# Designing a minibinder against prefoldin subunit 4

The target is prefoldin subunit 4 from Sarcocystidae: MDVDVTEEAQKRICRFSSLNHTFVDLESRIEKLSDDIRTLRDAQEEVMIAINPEDVMLKVGECFAAVDTETAEEVLERQLAEKQKLLGDCKEQLEATKTEMTELKAKLYGEFGDRINLDK

The starting design is a 92-residue minibinder: SRVLSREELLEELAKAVVEAARRARREGREYPTLSDVRRVMRERLPEDMREQLEELIKLHFEVEPLSGGEYLLTFRDPEDQRRFEELVRRYQ

This is the structural model for those sequences.
């Protein structure tokens, strides 16, 4: 720390650091969910055009049972909806995190100017 | 009608799958279909249990892409999948 800071300023700096960790975690989760959603949408499209009933199998020990297209579509639709909801929730949390980080950054730079560096 | 435990649901599903597989083999088919499994369930289980098993299939399975372009329907929870496979082996 290049400046002499109060206890309140130290708390804000610690909060900003914690939020930055949260921000990075949320970005990682959003990327993973987006990838999952893309994979599931690809699977959904393949099931919709499949002629071969063996495209989706239920695991049964060391063998499989063929799953009807309607059941596969229902499972995929539910799974996709759940992932999309989680993605939306993560994006809302990311925006809230960004907003608080921006507010903290403005307060700290307002008080200390260029004597402090919060960019990471 | 009572709510079955997850273990009871897995056990009843395993029994139905094993019987469906036996029927498929007798008919010269390599694999049963989920329709075969549902037929066994209709023969052996009351409607309220069948509904709970259908919910298990719809709510607790996930599509898992495999290398090579195939898809697998497995339990969302790996412990459920492991237990299910043990039960299938027991009833074979």
């Amino acid at each position: 720390m290049d400046v002499d800071v109060t206890e309140e300023a130290q708390k804000r700096i610690c909060r900003f650091s914690s939020l930055n960790h949260t921000f990075v975690d949320l970005e990682s989760r959003i990327e993973k969910l987006s990838d999952d959603i893309r994979t599931l949408r690809d699977a959904q499209e393949e099931v919709m055009i499949a002629i071969n009933p063996e495209d989706v199998m239920l695991k049964v020990g060391e063998c499989f049972a063929a799953v009807d297209t309607e059941t596969a579509e229902e499972v995929l639709e539910r799974q996709l909806a759940e992932k999309q909801k989680l993605l939306g929730d993560c994006k809302e949390q990311l925006e809230a995190t960004k907003t608080e980080m921006t507010e903290l950054k403005a307060k700290l730079y307002g008080e200390f100017g260029d004597r402090i560096n919060l960019d990471k | 009608s009572r709510v079955l435990s997850r273990e009871e649901l897995l056990e009843e599903l395993a029994k139905a799958v094993v019987e469906a597989a036996r029927r498929a083999r007798r008919e010269g088919r390599e694999y049963p279909t989920l329709s075969d499994v549902r037929r066994v369930m209709r023969e052996r289980l009351p409607e309220d249990m069948r509904e709970q098993l259908e919910e298990l299939i719809k709510l607790h399975f996930e599509v898992e892409p495999l290398s090579g372009g195939e898809y697998l329907l497995t339990f969302r929870d790996p412990e459920d999948q492991r237990r299910f496979e043990e039960l299938v082996r027991r009833y074979q």

The site combines a target strand region, Val56 to Ala66, with the helices around Ala43 and Val75. The binder lays its second strand alongside the target's Met57 and Lys59. Every structure here is a model, and every effect on binding is an estimate that no experiment has checked.

Each step mutates the baseline, the best binder so far.

## The helices and strand edges

Q: Step 1 is Arg38→Lys, in the binder's second helix. What happens?

A: Predicted affinity decreases. Arg38 forms a salt bridge with the target's Asp68 and a hydrogen bond to its Thr71, while the lysine variant cannot be placed reliably. Lysine keeps the charge, so arginine's reach and broad hydrogen-bonding head probably matter.

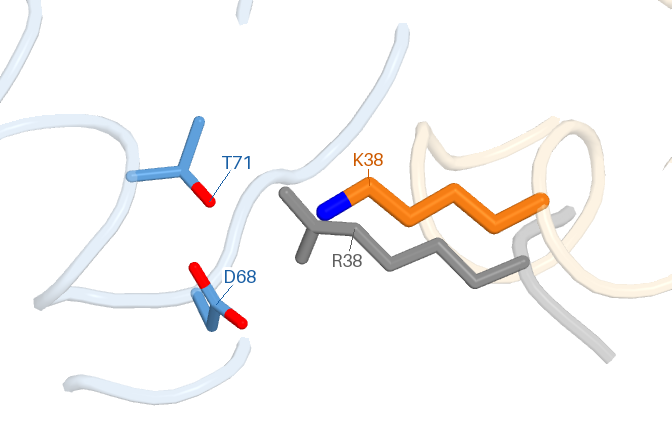
Arg38→Lys near Asp68 and Thr71, with the old side chain gray, the new one orange and target residues blue. Only one of the repeated predictions is pictured each time, with dashes for its possible hydrogen bonds; a bond that most other predictions lack is treated as absent in the text.

Q: What does Ile57→Glu do in the third helix?

A: Computed binding goes down. Ile57 only grazes the target's Thr71 and Val75, yet glutamate leaves the docking uncertain. A charge may be unwelcome in this partly nonpolar spot.

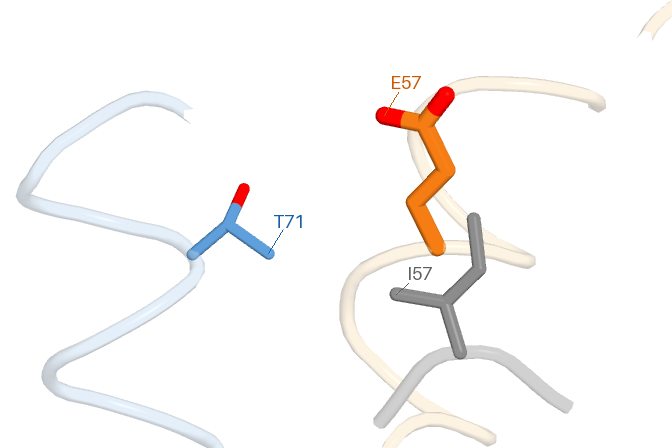
Ile57→Glu beside the target's Thr71.

Q: How does Phe61→Arg fare in the first strand?

A: Predicted binding is reduced. Phe61 rests against the target's Leu58, and its backbone hydrogen-bonds to the target's Arg78. The variant has no dependable binding mode, perhaps because it puts a positive charge between a hydrophobic residue and another arginine.

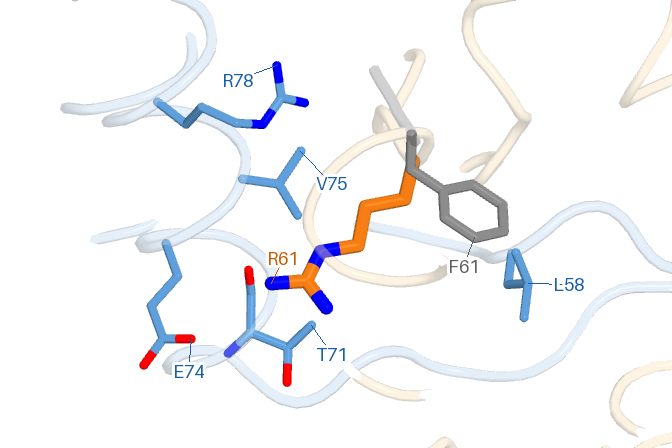
Phe61→Arg, overlaid on the earlier design's pose, with the target's Leu58, Thr71, Glu74, Val75 and Arg78.

Q: And Glu70→Arg, in the second strand?

A: Predicted affinity increases, and Arg70 joins the baseline. Both side chains merely brush the target's Asp55, so no new bond explains the gain. Replacing a negative charge with a positive one near an acidic residue plausibly helps at a distance.

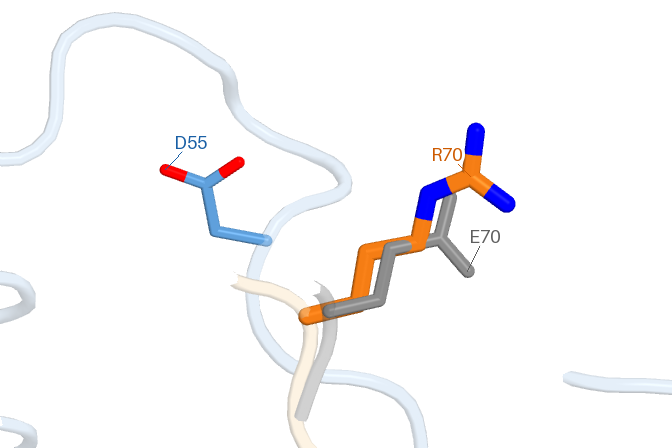
Glu70→Arg near the target's Asp55.

Q: What follows from Lys58→Ala in the third helix?

A: The modelled interface deteriorates, and the complex is no longer predicted with confidence. Lys58 hydrogen-bonds to the target's Arg78 through its backbone, which alanine could also do. The starting model shows a salt bridge to the target's Glu74, so losing that option may be the cost.

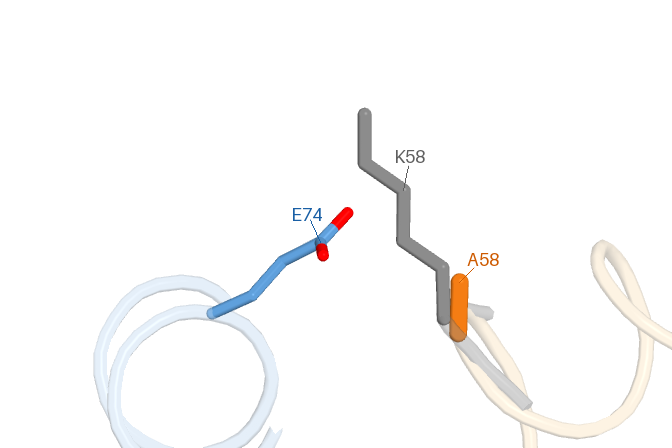
Lys58→Ala beside the target's Glu74.

Q: Step 6 is Leu34→Ile/Arg76→Glu, in the second helix and a loop. What is the result?

A: Predicted affinity is far lower, with no trustworthy placement of the binder. In the baseline, Leu34 pairs its backbone with the target's Ala66 and nestles against its Val67 and Thr71. Arg76 forms a salt bridge with the target's Glu82, near its Arg78. Isoleucine's branching may fit poorly, or glutamate may repel Glu82, but this step cannot separate the two.

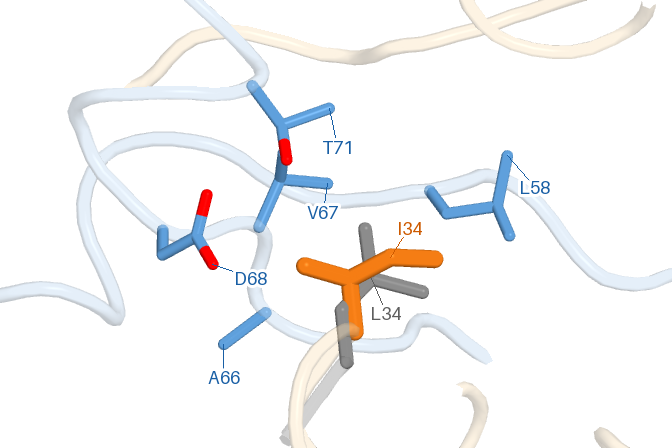
Leu34→Ile with the target's Leu58, Ala66, Val67, Asp68 and Thr71.

## The strand core and the patch at Val60

Q: What about Phe61→Met/Leu73→Phe, one mutation in each strand?

A: The modelled interface improves, and both are carried forward. Met61 keeps the backbone bond to the target's Arg78 but leaves its Leu58. Phe73 still touches the target's Leu58, Val67 and Val75, and its backbone stays paired with Met57 but not Lys59. The binder's Val63 gains the target's Ala72. The core may repack more comfortably, though neither mutation can be credited alone.

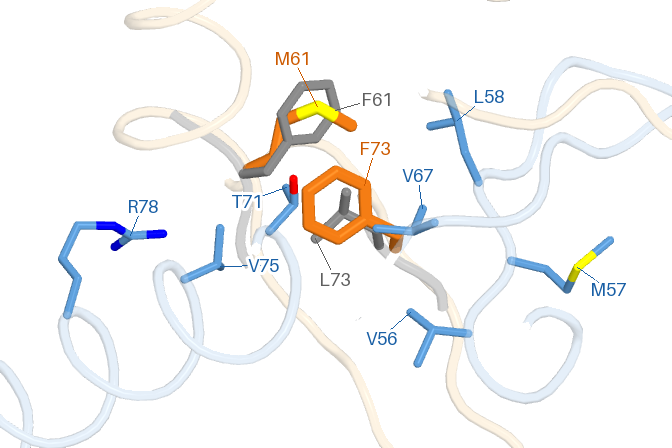
Phe61→Met/Leu73→Phe among the target's Val56, Met57, Leu58, Val67, Val75 and Arg78.

Q: Does Glu62→Gly/Phe73→Met, also in the strands, change anything?

A: Predicted binding is essentially unchanged, so the baseline stays. Gly62 gives up most contact with the target's Gln79 but removes a like charge near its Glu82. Met73 keeps the hydrophobic contacts and restores backbone pairing with the target's Lys59. Gains and losses may cancel.

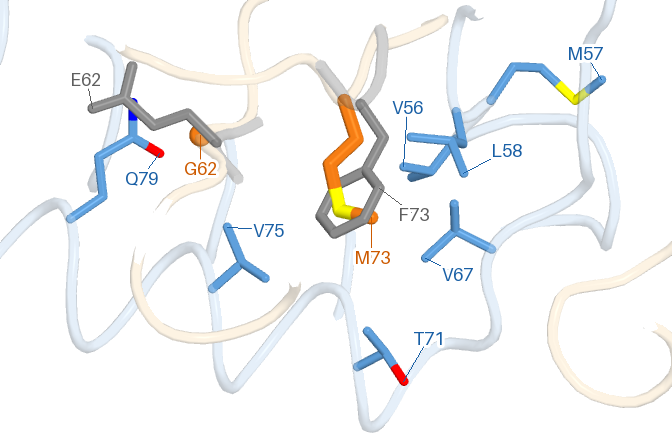
Glu62→Gly/Phe73→Met with the target's Met57, Leu58, Val67, Val75 and Gln79.

Q: What does Phe84→Asn do in the fourth helix?

A: Predicted affinity is higher, and Asn84 enters the baseline. Either residue touches the target's Val60, but now the binder's Leu13 reaches it too, and Val17 meets the target's Cys63. Removing the ring may let the first helix settle closer, outweighing lost contacts with the target's Arg78 and Gln79.

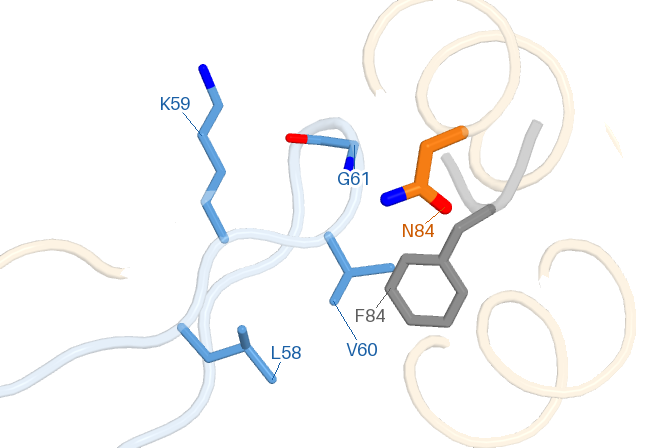
Phe84→Asn beside the target's Leu58, Lys59, Val60 and Gly61.

Q: How does the second strand respond to Tyr71→Leu?

A: Computed binding holds level, and Tyr71 stays. Leucine touches the same target residues, Ala43 and Glu46, and keeps the backbone pairing with Asp55 and Met57. The aromatic ring appears dispensable.

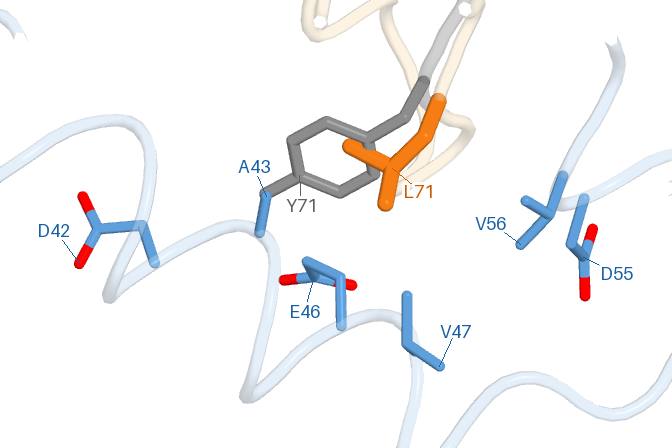
Tyr71→Leu near the target's Ala43, Glu46, Asp55 and Val56.

Q: What comes of Leu59→Trp in the third helix?

A: Predicted affinity is about the same, and the mutation is not kept. Both residues lean against the target's Arg78, which the binder's Lys58 now also touches. Extra bulk seems to offer little here.

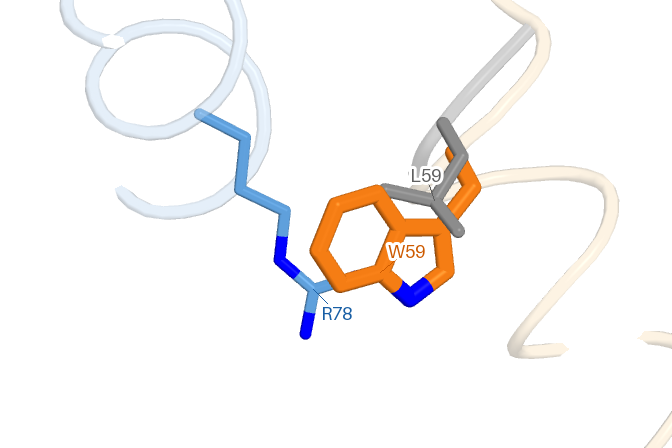
Leu59→Trp beside the target's Arg78.

Q: Step 12 is Phe73→Leu, restoring the starting residue. What happens?

A: Computed binding goes up, and Leu73 returns to the baseline. It trades the target's Val56 and Ala72 for Val67, keeping Leu58, Val75 and the strand pairing. The binder's Lys58 and Met61 regain backbone bonds to the target's Arg78. Leucine seems to fit better now that Asn84 is present, although that does not settle which mutation helped in step 7.

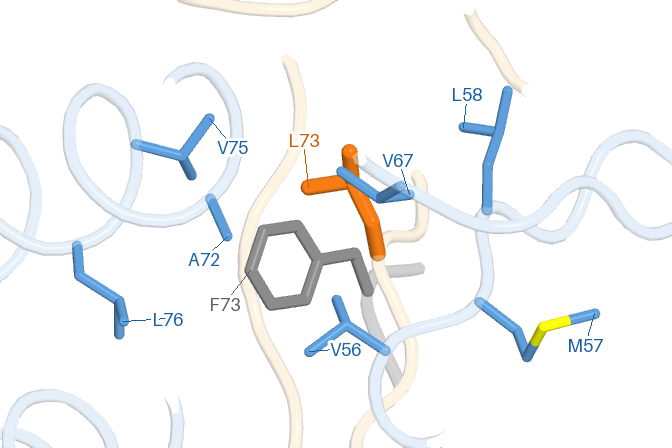
Phe73→Leu among the target's Val56, Met57, Leu58, Val67, Ala72, Val75 and Leu76.

## The rim and the helices around Val60

Q: What is the effect of Glu85→Asp in the fourth helix?

A: Predicted binding is effectively unchanged, so Glu85 remains. The shorter aspartate loses the salt bridge to the target's Lys59 and only skims its Gly61. That bridge apparently contributes little.

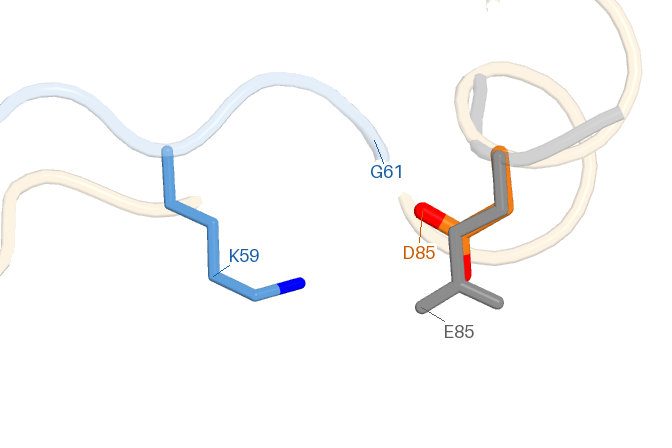
Glu85→Asp near the target's Lys59 and Gly61.

Q: And Arg89→Asp, further along that helix?

A: The modelled interface is neither better nor worse, and the baseline stands. Arg89 hardly reaches the target's Glu62, and aspartate makes no lasting contact. The position is probably too peripheral for its charge to matter.

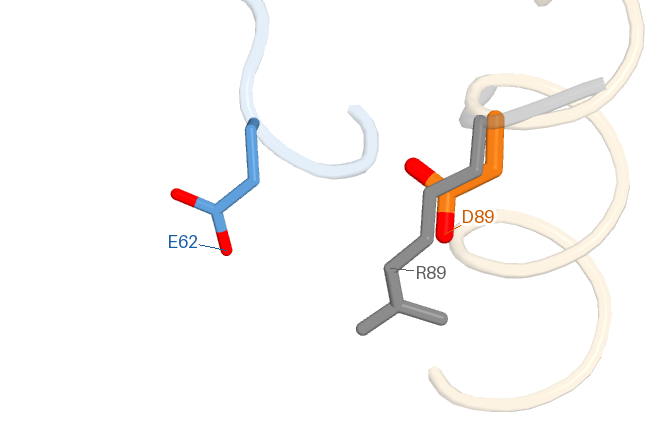
Arg89→Asp near the target's Glu62.

Q: How does Tyr71→Leu/Arg76→Ala turn out?

A: Predicted affinity stays about level, and neither mutation is adopted. Leu71 loses the target's Glu46 but keeps the strand pairing. Ala76 gives up the salt bridge to the target's Glu82 while removing a like charge near its Arg78. Losing that bridge alone therefore seems unlikely to explain step 6.

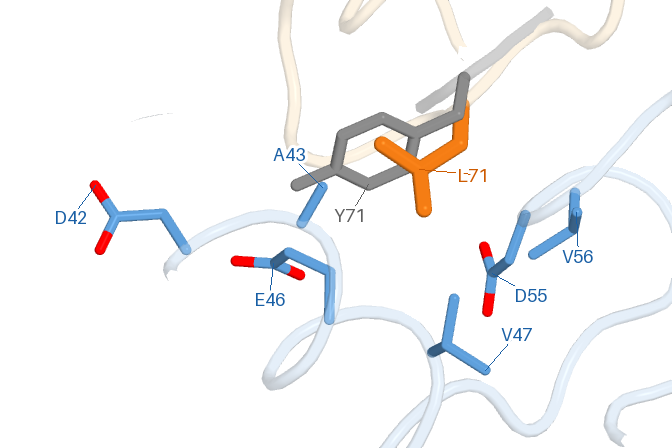
Tyr71→Leu with the target's Ala43, Glu46, Asp55 and Val56.

Q: What about a much smaller side chain, Tyr71→Ser?

A: Computed binding shows no clear change, so tyrosine is retained. Serine loses contact with the target's Ala43, Glu46 and Val56, yet its backbone still pairs with Asp55 and Met57. This suggests the position works mainly through its backbone.

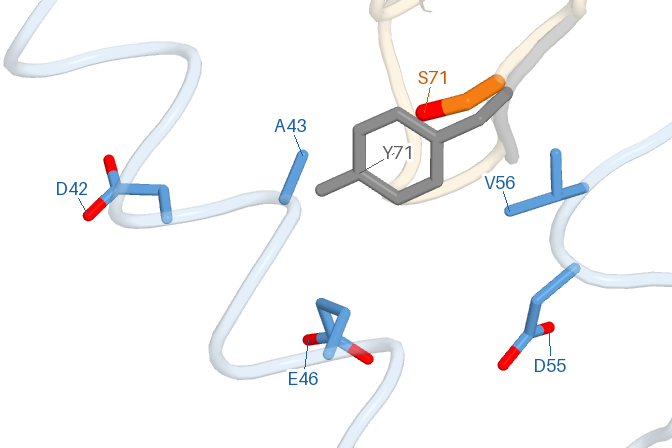
Tyr71→Ser with the target's Ala43, Glu46, Asp55 and Val56.

Q: What does Val17→Trp do in the first helix?

A: Predicted affinity decreases sharply. Tryptophan keeps the target's Val60 and Cys63 and adds Phe64, but the binder's Leu13 loses Val60 and its Pro32 loses Phe64. The large ring probably wedges a snug patch apart.

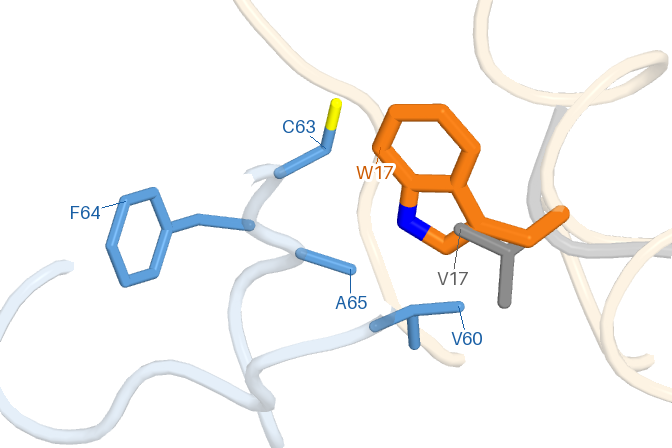
Val17→Trp against the target's Val60, Cys63, Phe64 and Ala65.

## What this target wants

The best design comes from step 12 and carries Phe61→Met/Glu70→Arg/Phe84→Asn: SRVLSREELLEELAKAVVEAARRARREGREYPTLSDVRRVMRERLPEDMREQLEELIKLHMEVEPLSGGRYLLTFRDPEDQRRNEELVRRYQ

Its predicted binding is far better than the starting design's, and its interface is modelled with confidence.

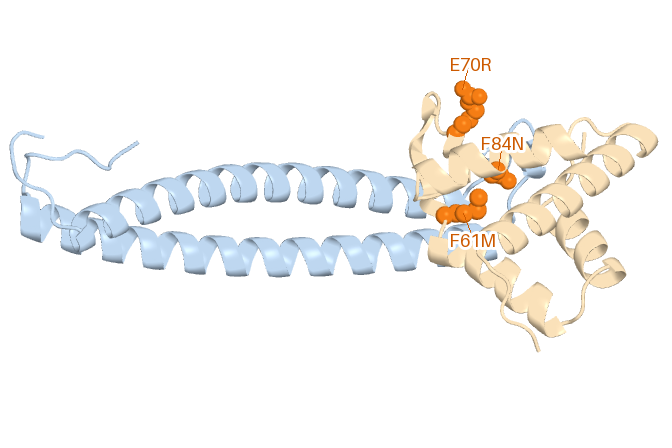
The final complex, with the target pale blue, the binder pale orange and side chains that differ from the start as orange spheres.

The predictions favor a binder anchored by backbone pairing: positions 71 and 73 with the target's Asp55, Met57 and Lys59, and positions 32 and 34 with its Ala66. In the core, they favor leucine at binder position 73 and an uncharged, hydrophobic residue such as methionine at 61. Around the target's Val60, they favor compact side chains, Val17 and Asn84, the latter also hydrogen-bonding to the backbone of the target's Gly61 in the final model.

The preferred charges are the binder's Arg38 at the target's Asp68, Lys58 at Glu74 and Arg70 near Asp55. Binder positions 59, 71, 85 and 89 tolerate the substitutions tried. The models argue against tryptophan at 17, lysine at 38, glutamate at 57, alanine at 58, arginine at 61, and isoleucine at 34 combined with glutamate at 76.